# Side chains at the interface of a nanobody and a SUF regulator

The target is a bacterial SUF system Fe-S cluster assembly regulator, possibly just one domain of it.

Target sequence: MMKISKLTDYAVCILLTIAQKDVKHISAADIAEDTGFPLPTVSKILKALTRKGLVKSVLGAGGGYYLSDDIANFSVADAVVAMEGEIQLTSCVDGCCETCDYTDTCLVEGKWDHVNNAVISALKSVKLVDLVGQ

Starting nanobody: QLQLQESGPGLVKPSETLSLTCTVSKGSIKIILFLWSWIRQPPGKGLEWIGHIDFKGNANYNPSLKNRVTISVDTSKNQFSLKLSSVTAADTAVYYCARSRRYEPDIDSRGQGTLVTVSS

The site spans helical target residues, including D9, V12, C13, L16, Q20, D34, T35, L131 and V132, and a loop containing G36, F37 and P38. Numbering is sequential along each chain, with no antibody scheme, and every substitution is in the binder. All structures and outcomes are computed rather than measured, so real binding may differ.

## 1. K26T and F34W

Problem: In CDR1, K26 grazes target E33 and G36, while F34 rests against target T35. What do K26T and F34W do together?

Solution: Computed binding drops steeply, and no reliable pose emerges. Tryptophan may be too bulky here, but either substitution could be responsible.

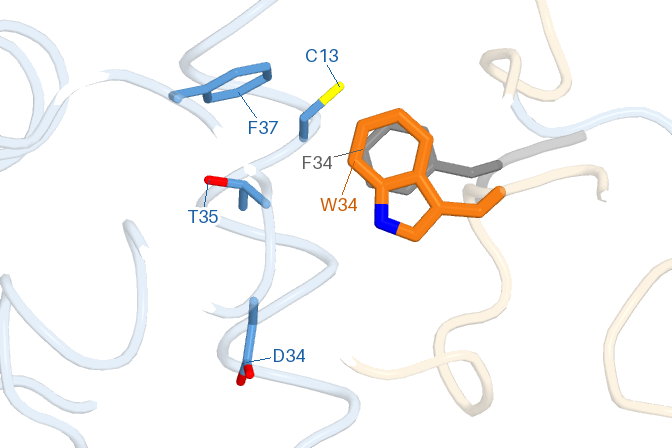
F34W near target C13, D34, T35 and F37, with the old side chain gray, the new one orange and target residues blue. In every panel, a dashed line is a polar contact in that particular model; the text counts only contacts that most of the models share.

## 2. F34S and R101F

Problem: R101 in CDR3 lies against target D9 and C13, forming a salt bridge with the aspartate. How does R101F fare alongside F34S, which removes the ring beside target T35?

Solution: This mutant is a far poorer predicted binder than the start and cannot be placed confidently. Losing the charge pair, the ring or both could explain it.

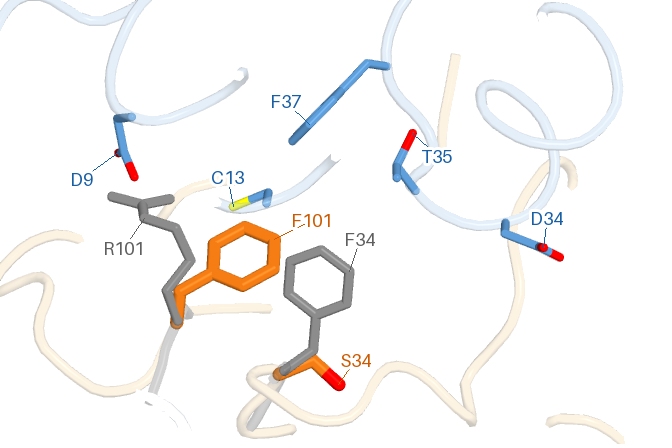
R101F and F34S, overlaid on the earlier pose, with target D9, C13, D34, T35 and F37.

## 3. R102Y

Problem: R102 in CDR3 contacts target V132 and hydrogen-bonds to its backbone. What follows from R102Y alone?

Solution: Predicted affinity decreases sharply, leaving no trustworthy pose. A rigid ring probably cannot follow the path of arginine's flexible, positively charged chain.

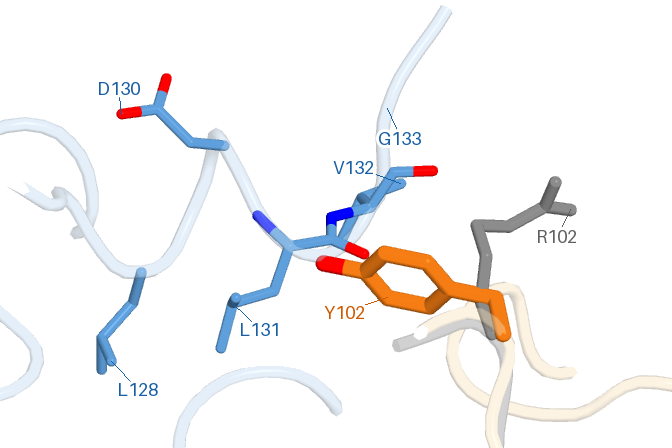
R102Y, overlaid on the earlier pose, with target L128, D130, L131, V132 and G133.

## 4. F55Y

Problem: F55 in CDR2 only brushes target Q20. Does adding a hydroxyl through F55Y matter?

Solution: Computed binding goes up, making this the best design so far. Y55 still only brushes Q20, so the contacts do not explain the gain, though a hydroxyl could suit that polar amide.

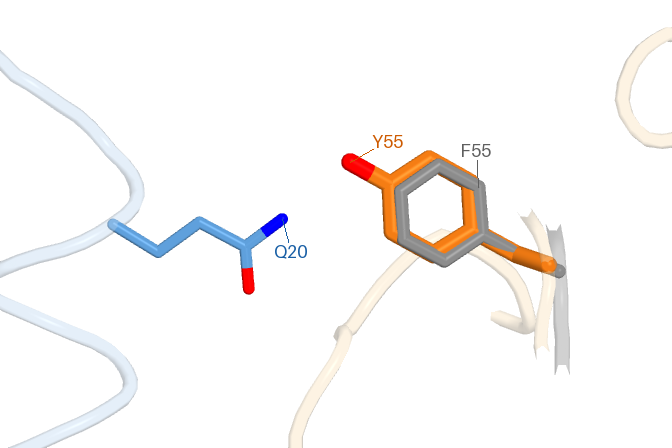
F55Y beside target Q20.

## 5. I31N and Y103I

Problem: I31 in CDR1 leans on target D34. Y103 in CDR3 hydrogen-bonds to target D9 and touches V12 and L131. What happens with I31N and Y103I?

Solution: The modelled interaction gets much weaker, with no dependable pose. Asparagine is less hydrophobic than I31, and isoleucine lacks Y103's hydroxyl and reach; either loss may matter.

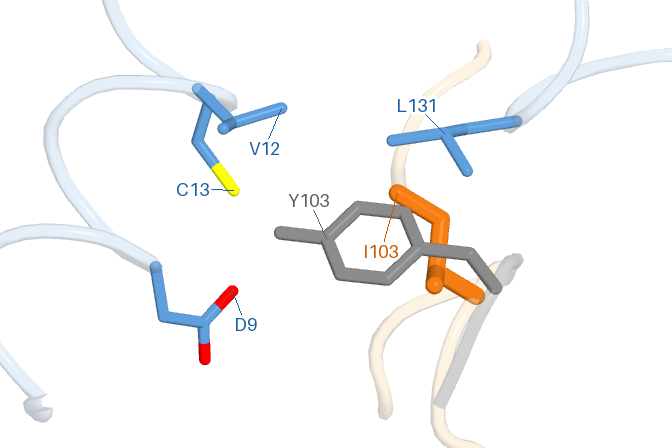
Y103I with target D9, V12, C13 and L131.

## 6. I32Y and R101H

Problem: I32 in CDR1 touches target V132, and its backbone hydrogen-bonds to target Q20. R101 pairs with target D9. Where do I32Y and R101H lead?

Solution: Predicted affinity decreases greatly, and the placement is uncertain. Short, mostly neutral histidine is unlikely to keep the salt bridge, and tyrosine may crowd position 32.

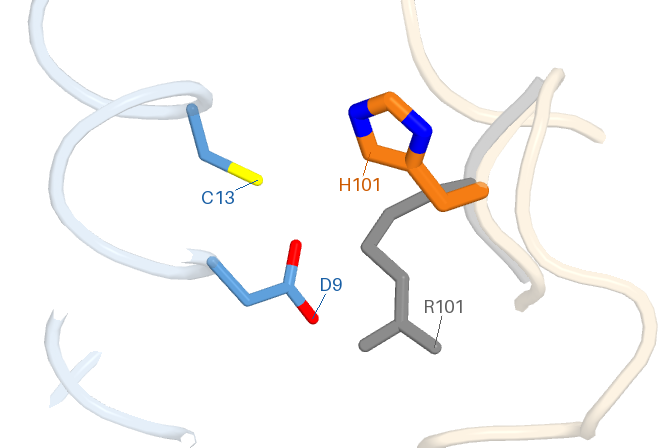
R101H, overlaid on the earlier pose, with target D9 and C13.

## 7. F34S and R99Q

Problem: F34 now sits lightly against target C13, T35 and F37, while R99 in CDR3 hydrogen-bonds to the T35 backbone. What is the effect of F34S with R99Q?

Solution: Computed binding goes far down, without a convincing pose. Glutamine may fall short of that backbone, although F34S also appears in mutant 2 and could contribute.

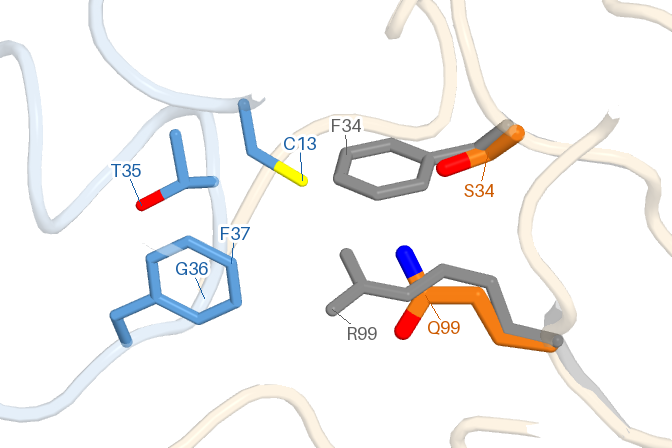
R99Q and F34S, overlaid on the earlier pose, with target C13, T35, G36 and F37.

## 8. I32L and R102Y

Problem: Binder I32 and R102 both meet target V132. How does shifting a methyl branch with I32L combine with R102Y?

Solution: The result is a much poorer predicted binder with no reliable placement. R102Y is damaging alone, so this says little about leucine at 32.

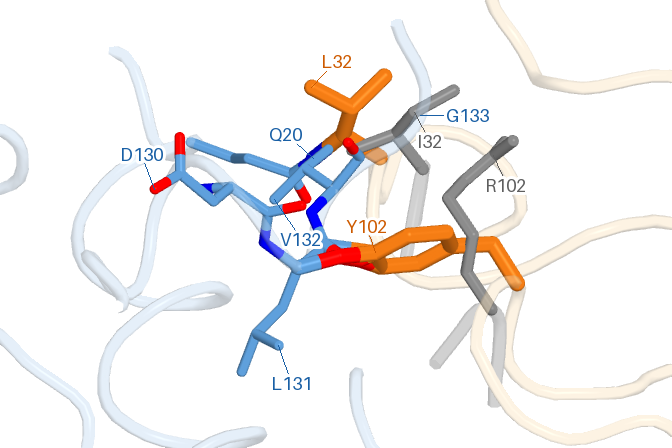
R102Y and I32L with target Q20, D130, L131, V132 and G133.

## 9. R99Y

Problem: R99 donates a hydrogen bond to the backbone of target T35. Tyrosine is also a donor, so what does R99Y do?

Solution: The modelled interaction weakens drastically, and the pose is unresolved. This position probably needs arginine's reach or charge, which glutamine also lacks.

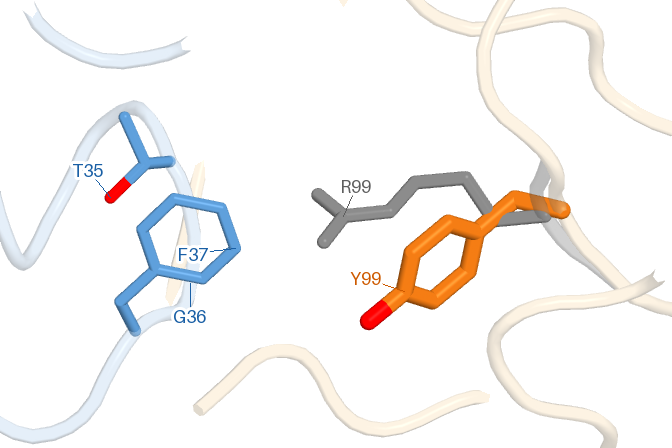
R99Y, overlaid on the earlier pose, with target T35, G36 and F37.

## 10. L33Y and R102K

Problem: L33 in CDR1 nestles against target C13, L16 and V132, and R102 bonds to the V132 backbone. What comes of L33Y with R102K?

Solution: Predicted affinity increases, and both substitutions join F55Y. Y33 hydrogen-bonds to target D9 and contacts D9, V12, C13 and L16, while K102 keeps arginine's contacts. Binder F34 settles against target C13 and F37, though L2 loses its packing against target G36, and R101 against C13. Tyrosine plausibly suits a hydrophobic patch with an acidic edge, but this pair cannot apportion credit.

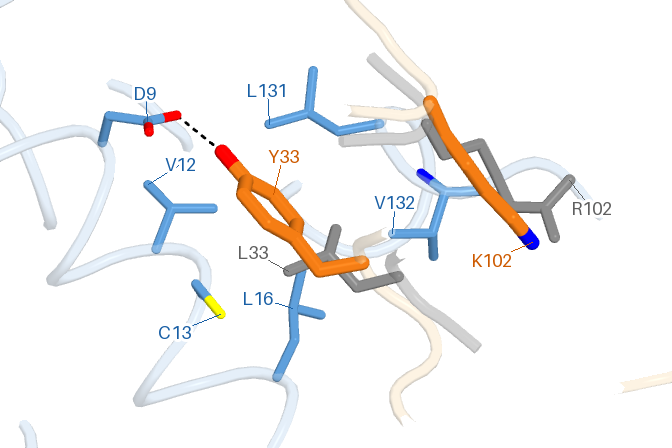
L33Y and R102K with target D9, V12, C13, L16, L131 and V132.

## 11. L35Y and I107E

Problem: Neither L35 in CDR1 nor I107 in CDR3 consistently touches the target. Do L35Y and I107E change anything?

Solution: This is a better predicted binder and becomes the best design so far. Neither new residue makes steady target contact. Y33 loses its packing against target D9, and K102 its hydrogen bond to target V132. The contacts leave the gain unexplained; an effect on loop shape is possible.

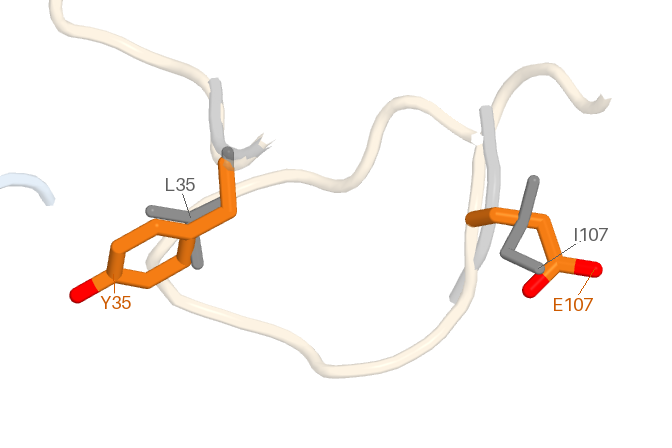
L35Y and I107E, with no target residue close enough to draw.

## 12. G27F and I31F

Problem: In CDR1, G27 skims target E33, D34 and G36, and I31 rests on D34. How are two rings, G27F and I31F, received?

Solution: Computed binding falls a long way, with no credible pose. CDR1 runs close to the target backbone here, so either ring may lack room.

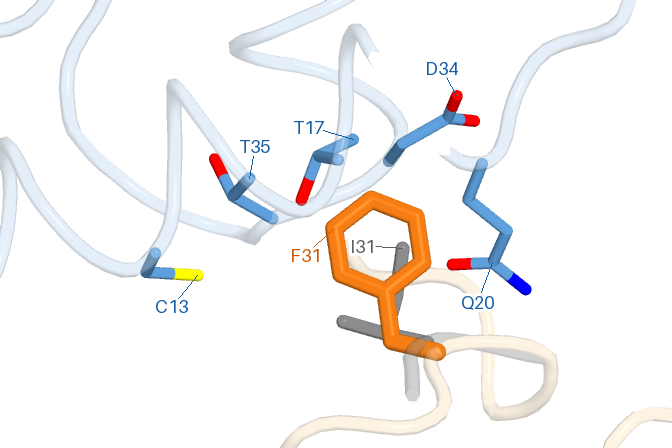
I31F, overlaid on the earlier pose, with target C13, T17, Q20, D34 and T35.

## 13. Y33W

Problem: Y33 hydrogen-bonds to the side chain and backbone of target D9 and covers V12, C13 and L16. What does the larger ring of Y33W bring?

Solution: Predicted affinity decreases sharply. W33 touches target L16 and V132 and bonds to the L16 backbone, but the D9 bonds disappear, as does K102's packing against V132. Aromatic character alone appears insufficient without tyrosine's hydroxyl and shape.

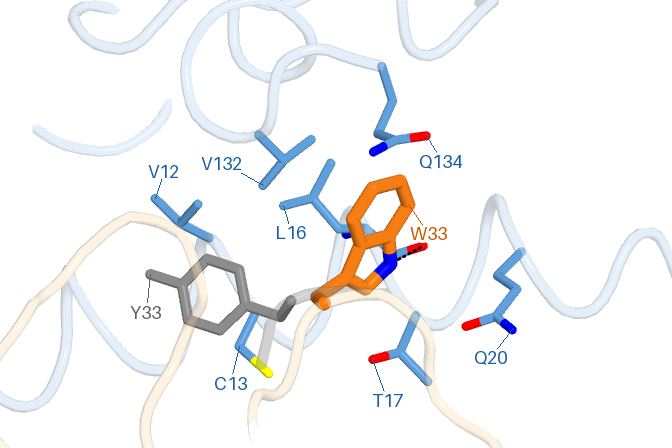
Y33W with target V12, C13, L16, T17, Q20, V132 and Q134.

## 14. K26G and Y33L

Problem: K26 lies at the fringe of target E33 and G36, while Y33 reaches target D9. What if K26G accompanies a return to leucine, Y33L?

Solution: The modelled interaction gets far weaker. G26 stays peripheral, and L33 touches target C13 and V132 without bonding to D9. Binder R101 and Y103 gain contacts, while I32 and F34 lose packing. The missing tyrosine is the likelier cause, though K26G is not tested alone.

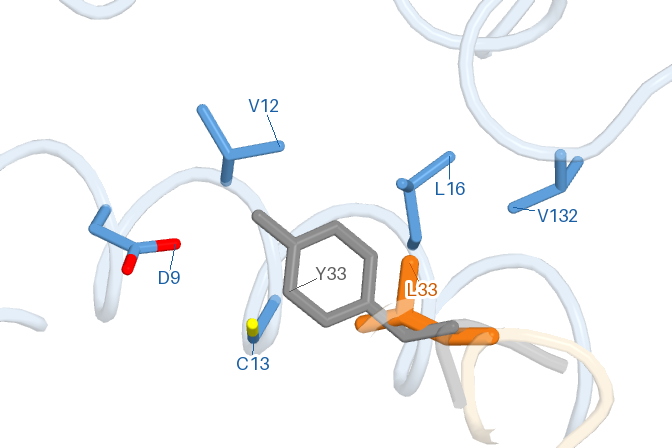
Y33L with target D9, V12, C13, L16 and V132.

## 15. K26G and Y33I

Problem: With K26 again near target E33 and G36, and Y33 bonded to target D9, how does K26G fare with Y33I?

Solution: Computed binding goes down, though less than with leucine. G26 remains marginal, and I33 contacts target C13, L16, L131 and V132. Binder R101 and Y103 again gain contacts, but L2 loses its backbone bond to target G36, and F34 its packing against C13. Isoleucine's broader hydrophobic contact may partly offset the lost D9 bonds.

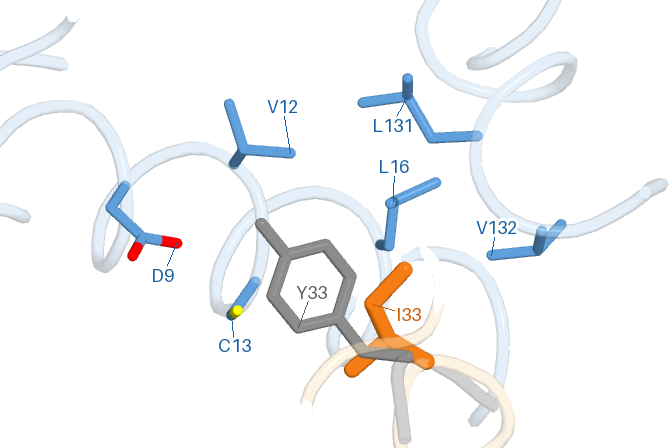
Y33I with target D9, V12, C13, L16, L131 and V132.

## What this target wants

Mutant 11 is the best overall, carrying L33Y, L35Y, F55Y, R102K and I107E. It is a far better predicted binder than the start, with an interface modelled at moderate confidence.

Final sequence: QLQLQESGPGLVKPSETLSLTCTVSKGSIKIIYFYWSWIRQPPGKGLEWIGHIDYKGNANYNPSLKNRVTISVDTSKNQFSLKLSSVTAADTAVYYCARSRKYEPDEDSRGQGTLVTVSS

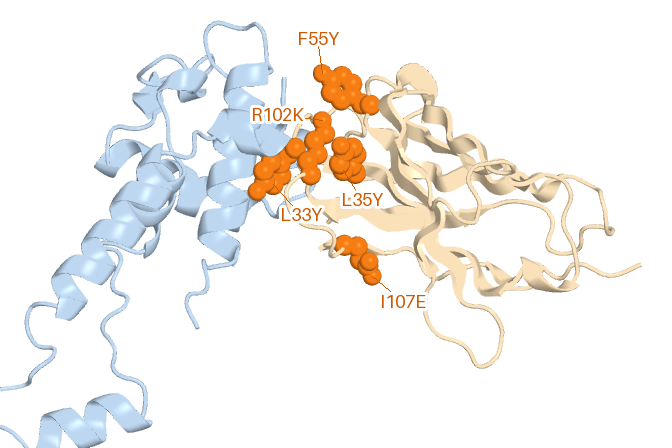
The final complex, with the target pale blue, the binder pale orange and side chains that differ from the start as orange spheres.

The predictions favor surrounding target D9 with a salt bridge from binder R101 and hydrogen bonds from Y33 and Y103, whose rings also cover nearby hydrophobic residues. They favor arginine at 99, reaching the target T35 backbone, and flexible lysine or arginine at 102, beside target V132.

In CDR1, hydrophobic I31, I32 and F34 supply packing, while the binder backbone bonds to target Q20 and D34. Tyrosine is preferred at 55, which hydrogen-bonds to target Q20 in the final model. Y35 and E107 help as a pair, for unclear reasons.

The predictions disfavor tyrosine at 99 or 102 and tryptophan at 33. On the weaker evidence of paired substitutions, they also discourage aliphatic residues at 33, added bulk at 27, 31 or 32, and replacing F34, R101 or Y103.